The binder covers a patch of the DUF4258 domain-containing protein from Actinomycetota where a face of beta strands meets the end of a helix and the N-terminal stretch. This surface mixes hydrophobic side chains with charged ones. The binder is a nanobody, and both chains are numbered sequentially, without an antibody numbering scheme. Every structure, gain, loss and tie below is a computational estimate, not a measurement.

Target sequence: MESEPIILDSAHRHGVTDAAMLHALRYPVRHFVQDDAMTMFIGPDETGILVEVGVIEWHGVIAIAHAMRPARSKYLR

Starting nanobody: QVQLVESGGGLVQAGGSLRLSCAASGIILPLSSMAWYRQDPGKQRALVARISFSGSTDYDDSVKGRFTISRDNAKNTVHLQMNSLKPEDTAVYYCNALDGLTGESYWGQGTQVTVSS

Co-folded model of the target and the binder:
């Protein structure tokens, strides 16, 4: 796999922009495995607001499947 | 600038073990896919083992059960544990990183593994 992440429709459910998702993934402040299939990254968008971005690998493809702005407080402790 | 530095290669007797290490800088390792490739003289580099950002692994059939790839995201490193080494495993081993955000691929300078019979 040599391409940028694919952004799934599920990642847009809460209105987070593509740019915010990608900024947070470039500059994450923390990351953790949510379940067997998803890794959650927490990082700032372009304005400094922390967002959560869930990333999965499916059939060799890296995909953003979830995003929420601001990041939920339970992920900041 | 992205750098990958391999270590841990050397000369070992057949049946022995080596642990290769690759230290990465300038890449956010948790999102990157990391791999080990080998190169024989006159041939293209061939995949030995890969580990995705999510921890999924893939191995060449010739090393399954003998080699284990692992990553330590806190230290920005990836390792290849090489057990039950055979003379056929002799090669230069290269660390490879694929940046999951840009699609850019990076290579280390390689480390020699020599397995004597």
């Amino acid at each position: 796999m040599e391409s940028e992440p694919i952004i799934l429709d599920s990642a847009h459910r809460h209105g987070v922009t593509d740019a915010a998702m990608l900024h947070a993934l470039r500059y994450p402040v923390r990351h953790f495995v949510q379940d067997d299939a998803m890794t959650m990254f927490i990082g700032p968008d372009e304005t400094g607001i922390l967002v959560e971005v869930g990333v999965i690998e499916w059939h060799g493809v890296i995909a953003i499947a979830h995003a929420m702005r601001p990041a939920r407080s339970k992920y900041l402790r | 600038q992205v750098q990958l530095v391999e270590s841990g290669g050397g000369l070992v007797q057949a049946g022995g073990s080596l642990r290769l290490s690759c230290a990465a800088s300038g890449i956010i390792l948790p999102l990157s896919s990391m791999a080990w490739y080998r190169q024989d003289p006159g041939k293209q580099r061939a995949l030995v083992a890969r580990i995705s950002f999510s921890g999924s692994t893939d191995y060449d059939d010739s090393v399954k059960g003998r080699f284990t790839i692992s990553r330590d995201n806190a230290k920005n490193t990836v390792h290849l544990q090489m057990n039950s080494l055979k003379p056929e495993d002799t090669a230069v081993y290269y660390c490879n990183a694929l940046d999951g955000l840009t699609g850019e691929s990076y290579w280390g300078q390689g480390t020699q593994v020599t397995v004597s019979s």

Each step applies one or more swaps to the parent sequence, the best design up to that point.

## Step 1: Gly100Ile

Gly100 in the binder's CDR3 only grazes target Ser3, Glu4, Pro5 and Ile62. Taken alone, Gly100Ile is predicted to bind less tightly than the parent sequence and is dropped. The variant has no reliable pose. A side chain branched next to the backbone may fit poorly in the loop as it stands.

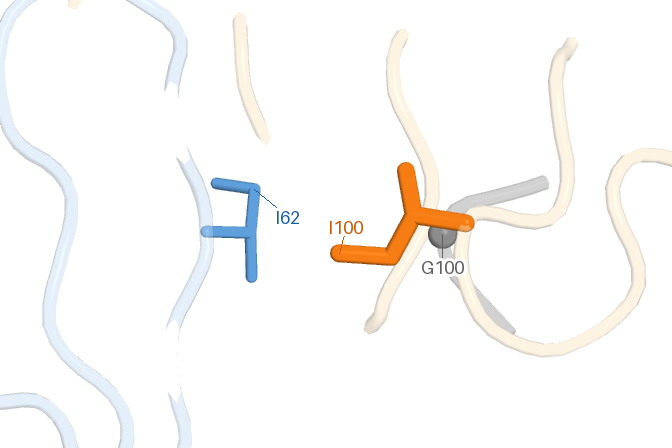
Gly100Ile near target Ile62, with the old side chain in gray, the new one in orange and target residues in blue. Dashes in these pictures mark polar contacts in a single prediction; the discussion ignores those that don't recur across predictions.

## Step 2: Leu101Val

Leu101 in CDR3 rests on target Pro5, Leu25 and Arg26. The valine variant is computed to bind more weakly, so leucine stays. Its placement is uncertain, but the shorter valine probably cannot reach as far across this patch.

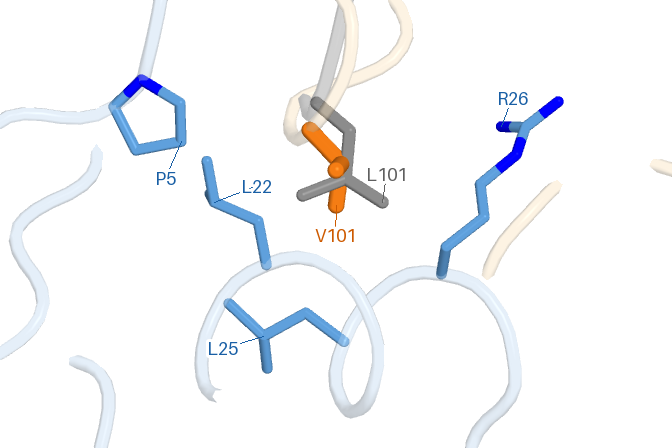
Leu101Val with target Pro5, Leu22, Leu25 and Arg26.

## Step 3: Asp99Gly

Asp99 in CDR3 forms a salt bridge with target Arg26. The sequence containing Asp99Gly is predicted to bind more loosely and is set aside. No dependable pose emerges. Glycine removes the charge and loosens the backbone, and either could explain the loss.

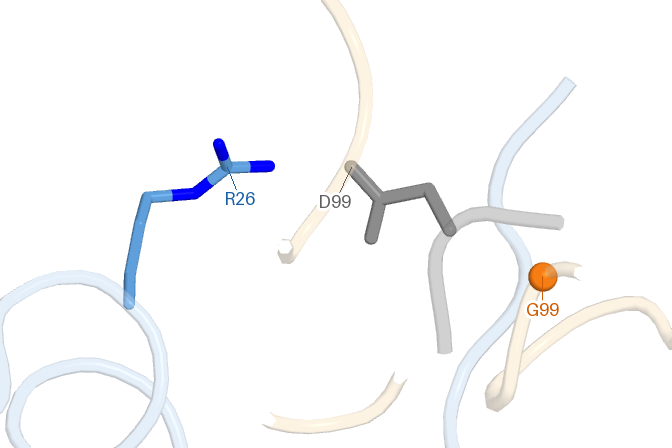
Asp99Gly beside target Arg26.

## Step 4: Ser52Thr

Ser52 in CDR2 hydrogen bonds to target Glu57. Against the parent sequence, Ser52Thr roughly ties on predicted affinity, and serine is retained. Threonine packs against Glu57 without the hydrogen bond, which suggests that the bond is replaceable.

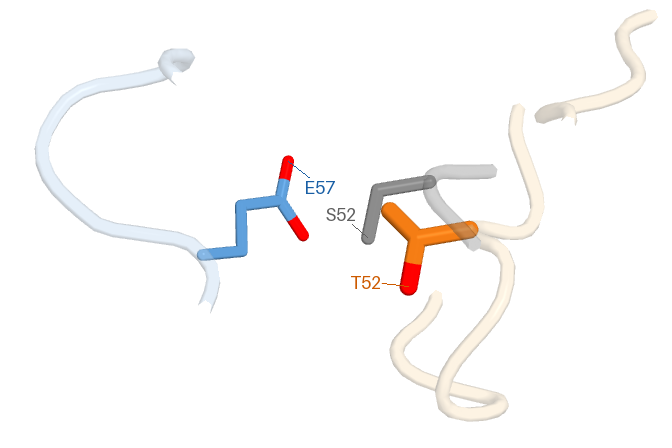
Ser52Thr beside target Glu57.

## Step 5: Ser54Asp, Ser56Asp, Leu98Gly, Thr102Asp

In CDR2, Ser54 brushes target Thr39 and Glu57, while Ser56 has no stable contact. In CDR3, Leu98 packs on target Glu2 and Thr102 skims target Arg26. Together, the swaps are predicted to bind far less tightly and are discarded. The variant cannot be placed with confidence. Added negative charge may repel the target's glutamates, though losing the leucine could matter too.

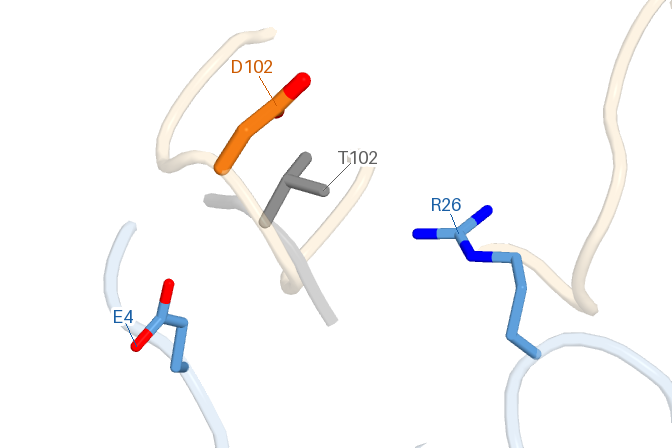
Thr102Asp, laid onto the earlier design's pose, with target Glu4 and Arg26.

## Step 6: Phe53Leu, Leu98Arg, Gly100Ser, Leu101Ile

Phe53 in CDR2 lies across target Thr39, Val55, Glu57 and Ile62. Leu98 meets target Glu2, Gly100 grazes the N-terminal stretch and Ile62, and Leu101 covers Pro5, Leu25 and Arg26. This binder is modelled as binding more weakly, and the parent sequence stands. Its pose is unresolved. Three packing residues change at once, so no single swap can be blamed.

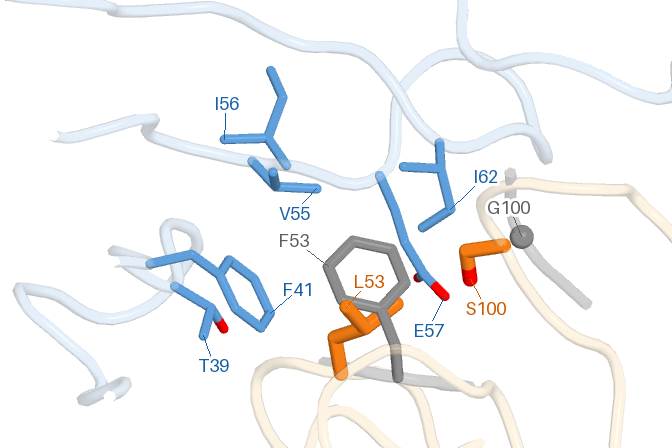
Phe53Leu and Gly100Ser with target Thr39, Phe41, Val55, Glu57 and Ile62.

## Step 7: Leu101Asn, Gly103Arg

Leu101 sits on target Pro5, Leu25 and Arg26, and Gly103 lightly touches target Glu2 and Ser3. The sequence containing both swaps is expected to bind more loosely and is not kept. There is no trustworthy pose. Polar asparagine is probably a poor cover for a largely nonpolar patch, and arginine may also crowd the loop.

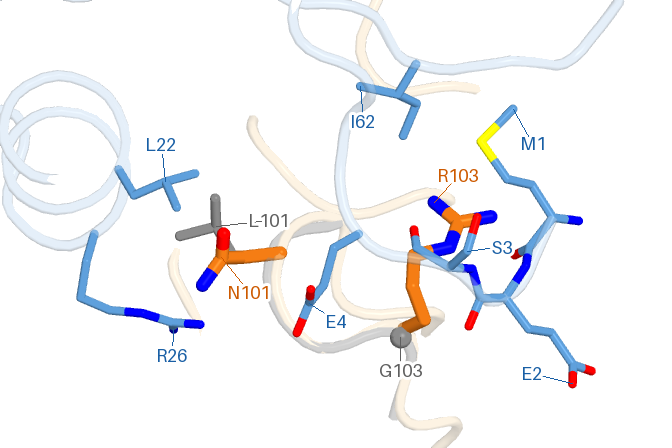
Leu101Asn and Gly103Arg, laid onto the earlier design's pose, with target Glu2, Ser3, Leu22 and Arg26.

## Step 8: Phe53Ile, Gly100Leu

Phe53 spans target Thr39, Val55, Glu57 and Ile62, and Gly100 makes only glancing contacts, one also with Ile62. This variant wins on predicted affinity and becomes the parent sequence.

Ile53 packs on target Thr39 and Glu57, and its backbone hydrogen bonds to Glu57. Leu100 packs on target Glu57, Gly60 and Ile62. Binder Ser52 loses its hydrogen bond to Glu57 while Ser33 gains one, and framework Asn73 now bonds to target His31. The smaller residue at 53 may make room for Leu100 to take over Ile62. That would fit step 1, where bulk at 100 came with Phe53 still present, but neither swap is tested alone.

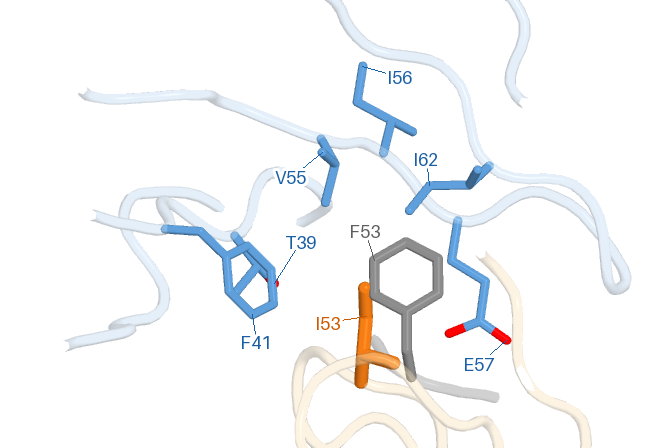
Phe53Ile with target Thr39, Phe41, Val55, Glu57 and Ile62.

## Step 9: Ile28Arg, Ser52Lys, Thr102Val, Ser105Gly

Ile28 in CDR1 packs on target Arg26 and Pro28. Ser52 now just brushes target Glu57, Thr102 skims target Glu2 and Ser3, and Ser105 has no lasting contact. Together, the swaps are predicted to bind more tightly, and all are carried forward.

Lys52 packs on target Glu57. Arg28 only grazes target Leu25 and Arg26, Val102 grazes Ser3, and Gly105 stays clear. Binder Leu101 lets go of target Pro5. A positive charge beside Glu57 is a plausible benefit, but no salt bridge appears and the credit cannot be divided.

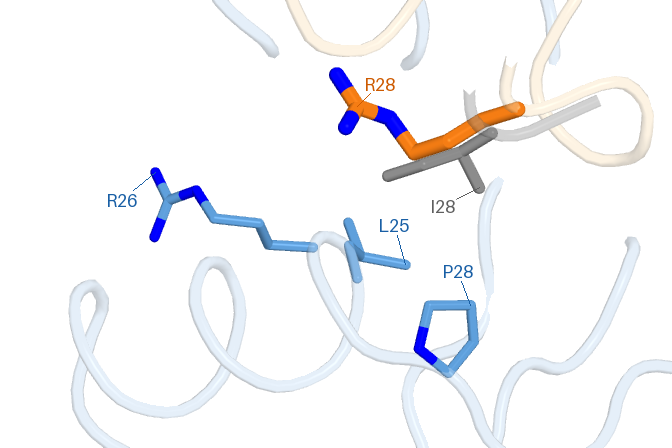
Ile28Arg with target Leu25, Arg26 and Pro28.

## Step 10: Leu101Pro

Leu101 now packs on target Leu25 and Arg26. The proline variant is computed to bind more weakly, so leucine remains. Proline keeps both contacts, binder Ile53 gains packing on target Thr39 and Phe41, and Leu98 reaches target Ile62. However, binder Pro30 comes off target His31 and Phe41, and Leu31 comes off target Leu25. The short, rigid residue may shift the binder at the expense of CDR1.

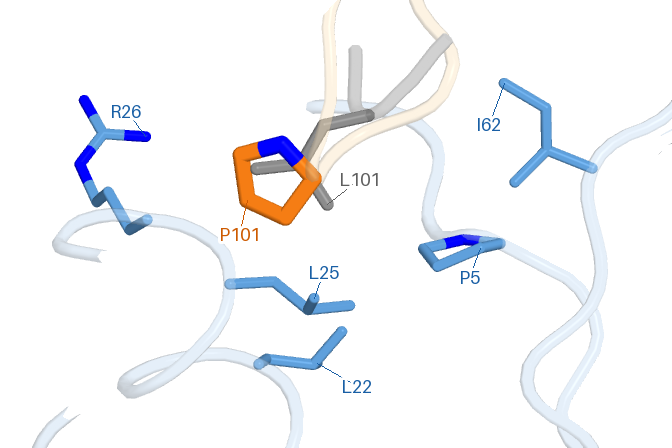
Leu101Pro with target Pro5, Leu22, Leu25, Arg26 and Ile62.

## Step 11: Leu29Phe

Leu29 in CDR1 makes no persistent contact with the target. The sequence containing Leu29Phe is predicted to bind more tightly and becomes the parent sequence. Phe29 has no stable target contact either, so contacts do not explain the gain. The ring might brace the loop that presents Pro30 and Leu31.

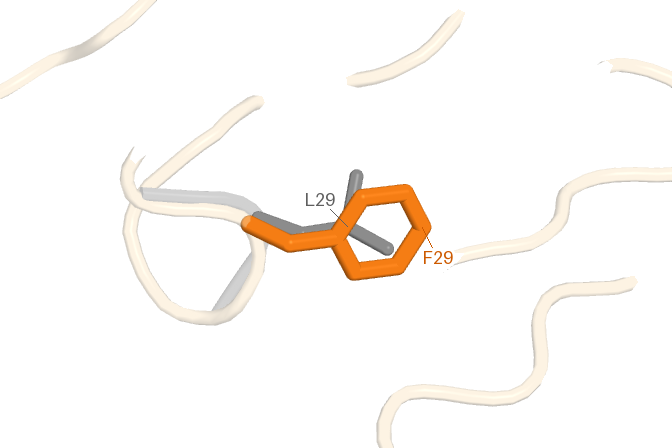
Leu29Phe, with no target residue close enough to be drawn.

## Step 12: Ser33Tyr, Ile53Leu, Ser54Lys, Leu98Phe

Ser33 and the backbone of Ile53 hydrogen bond to target Glu57, on which Ile53 also packs. Ser54 rests on target Ala37, and Leu98 on target Gly60. The variant loses heavily on predicted affinity and is dropped. No convincing pose is found. Three side chains grow, which may overcrowd the area around Glu57.

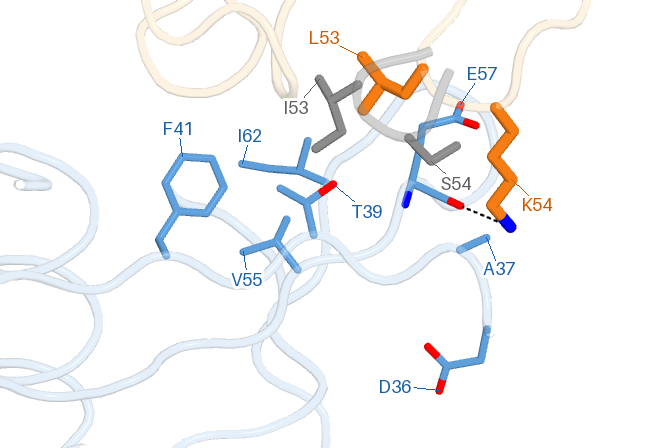
Ile53Leu and Ser54Lys with target Asp36, Ala37, Thr39, Glu57 and Ile62.

## Step 13: Arg28Asn, Ser33Glu, Leu100Gln, Leu101Ile

Arg28 grazes target Leu25 and Arg26, where Leu101 packs. Ser33 bonds to target Glu57, and Leu100 covers target Glu57, Gly60 and Ile62. Together, the swaps are expected to bind far less tightly, and none is kept. The pose is uncertain. Glu33 would face a like charge and Gln100 would make a hydrophobic contact polar, both plausible costs.

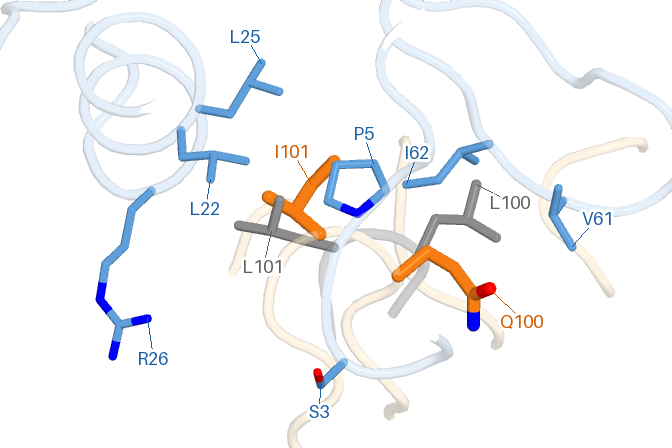
Leu101Ile and Leu100Gln with target Pro5, Leu25, Arg26, Val61 and Ile62.

## Step 14: Pro30Gly, Leu31Val, Ser54Gly, Val102Arg

Pro30 packs on target His31 and Phe41, and Leu31 on target Leu25 and Phe41. Ser54 meets target Ala37, while Val102 skims target Ser3. This binder is computed to bind much more weakly and is discarded. It has no reliable placement. Trimming both CDR1 residues probably uncovers Phe41, although the other swaps may contribute.

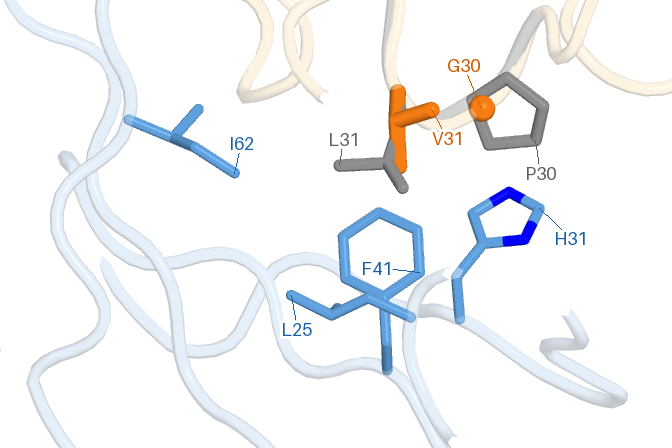
Leu31Val and Pro30Gly, laid onto the earlier design's pose, with target Leu25, His31, Phe41 and Ile62.

## Step 15: Arg28Thr, Pro30Tyr

Arg28 lightly touches target Leu25 and Arg26, and Pro30 lies on target His31 and Phe41. The sequence containing these swaps is predicted to bind far more loosely and is set aside. Tyr30 keeps both of proline's contacts, adds target Pro28 and hydrogen bonds to the backbone of target Leu25. Thr28 has no stable contact, and binder Ser54 leaves target Ala37. The contacts hardly explain so large a loss, which may reflect proline's role in shaping the loop.

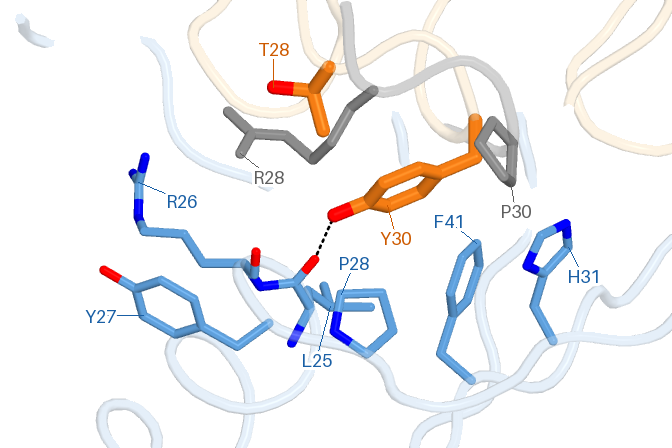
Pro30Tyr and Arg28Thr with target Leu25, Arg26, Pro28, His31 and Phe41.

## Step 16: Pro30Trp, Ser54Val

Pro30 contacts target His31 and Phe41, and Ser54 contacts target Ala37. The variant loses by a wide margin on predicted affinity, so the parent sequence holds. Trp30 packs on target Pro28, His31 and Phe41, and Val54 on target Ala37 and Met38. Yet binder Asn73 loses its bond to target His31, and binder Arg28 comes close to the like-charged target Arg26. The added bulk may push neighbors into poorer positions.

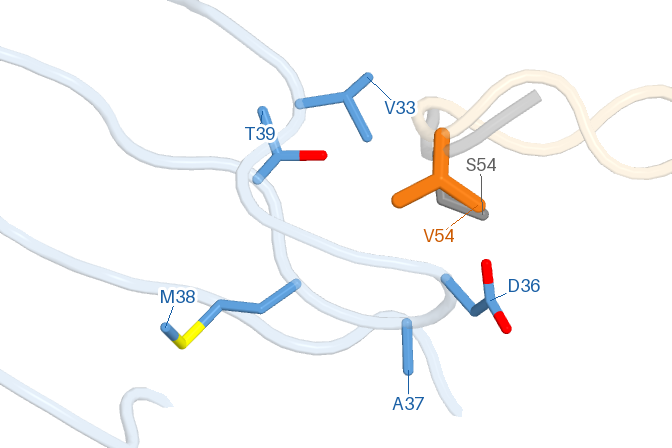
Ser54Val with target Val33, Asp36, Ala37, Met38 and Thr39.

## Step 17: Pro30Ala, Leu31Met

Pro30 and Leu31 share target Phe41 and also touch target His31 and Leu25, respectively. Together, these swaps are predicted to bind less tightly and are dropped. Ala30 retains only His31, while Met31 keeps leucine's contacts and adds target Ile62. That extra reach perhaps cannot repay the loss of proline's rigidity and its packing on Phe41.

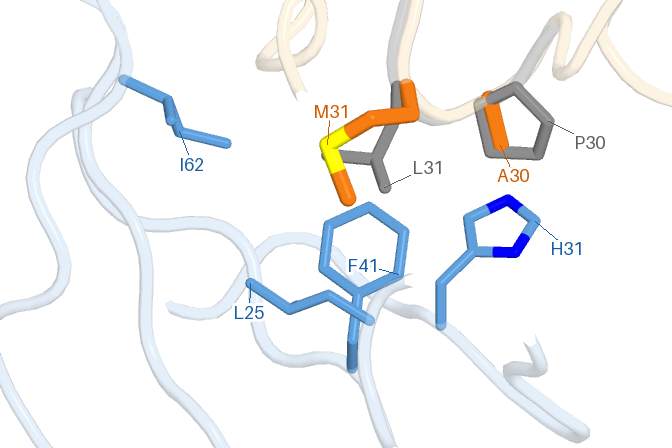
Leu31Met and Pro30Ala with target Leu25, His31, Phe41 and Ile62.

## Step 18: Leu31Ile, Ser33Asn

Leu31 packs on target Leu25 and Phe41, and Ser33 hydrogen bonds to target Glu57. This binder is modelled as binding much more weakly and is not kept. Both new residues preserve those contacts, and Ile31 adds target Ile62. Binder Leu101 regains target Pro5, and the Val102 backbone bonds to target Ser3. But binder Ile53 loses its backbone bond and packing with Glu57, and Leu98 leaves target Gly60. The larger asparagine may disturb the arrangement around Glu57, though Ile31 could share the blame.

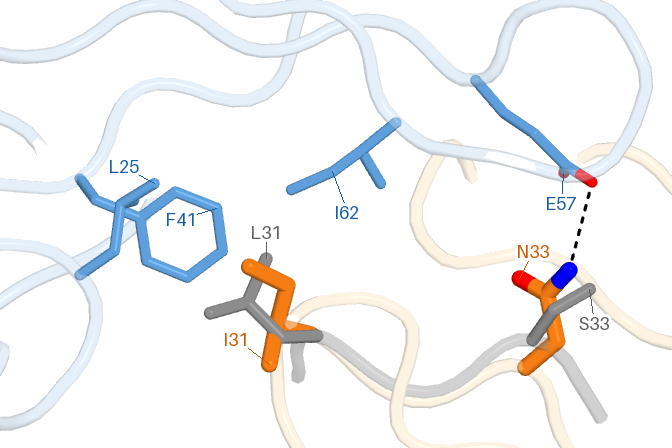
Leu31Ile and Ser33Asn with target Leu25, Phe41, Glu57 and Ile62.

## Step 19: Arg28Leu, Ser33Pro

Arg28 brushes target Leu25 and Arg26, and Ser33 bonds to target Glu57. The sequence containing these swaps is predicted to bind far more loosely and is discarded. Its pose cannot be established. Proline has no hydroxyl to offer Glu57 and may distort the backbone, but its effect is not separated from that of Leu28.

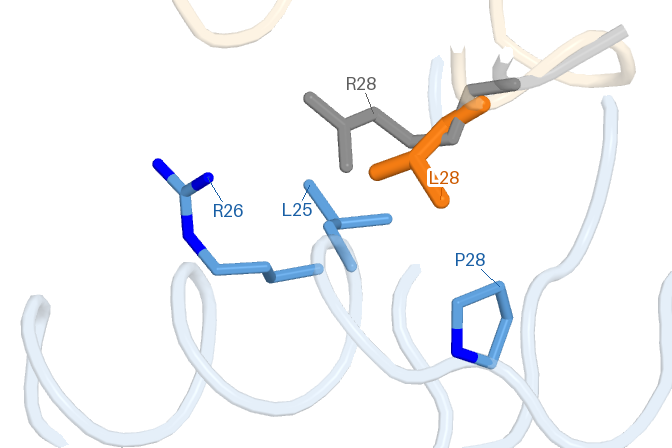
Arg28Leu with target Leu25, Arg26 and Pro28.

## What the target wants

The best design is the one from step 11, carrying Ile28Arg, Leu29Phe, Ser52Lys, Phe53Ile, Gly100Leu, Thr102Val and Ser105Gly. It is predicted to bind far better than the start, with moderate confidence in its modelled interface.

Final nanobody: QVQLVESGGGLVQAGGSLRLSCAASGIRFPLSSMAWYRQDPGKQRALVARIKISGSTDYDDSVKGRFTISRDNAKNTVHLQMNSLKPEDTAVYYCNALDLLVGEGYWGQGTQVTVSS

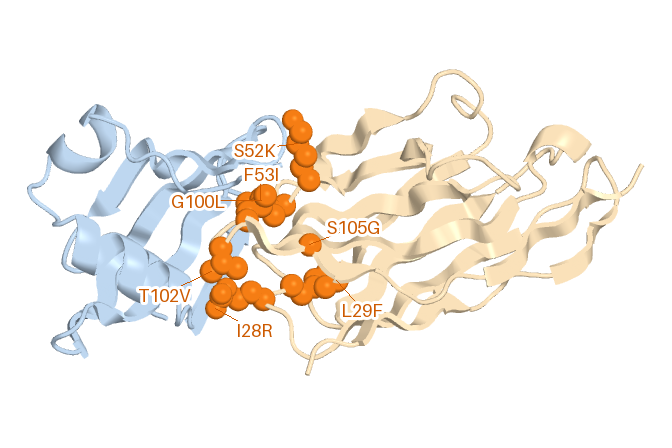
The whole final complex, with the target in pale blue, the binder in pale orange and side chains that differ from the start as orange spheres.

The predictions favor a cluster of binder residues around target Glu57: a small hydrogen bond donor at Ser33, the backbone and compact side chain of Ile53, and packing from Lys52 and Leu100. Leu100 and Leu98 also cover target Gly60, with Leu100 reaching Ile62. Beside them, binder Pro30 and Leu31 supply a rigid ring and an aliphatic side chain for target Phe41, and Leu101 lies on target Leu25 and Arg26. At the edges, a small Ser54 meets target Ala37 and Asn73 bonds to target His31. Away from the interface, phenylalanine is favored over leucine at binder position 29.

The predictions disfavor shortening Leu101 or replacing Asp99 with glycine, although the Asp99 salt bridge is not among the final contacts. Variants that replace Pro30, Leu31 or Ser33, or add acidic residues near the target's glutamates, also fare worse, but always with several swaps at once. Extra contacts are not enough for a predicted gain, especially when they displace those around Glu57 and Phe41.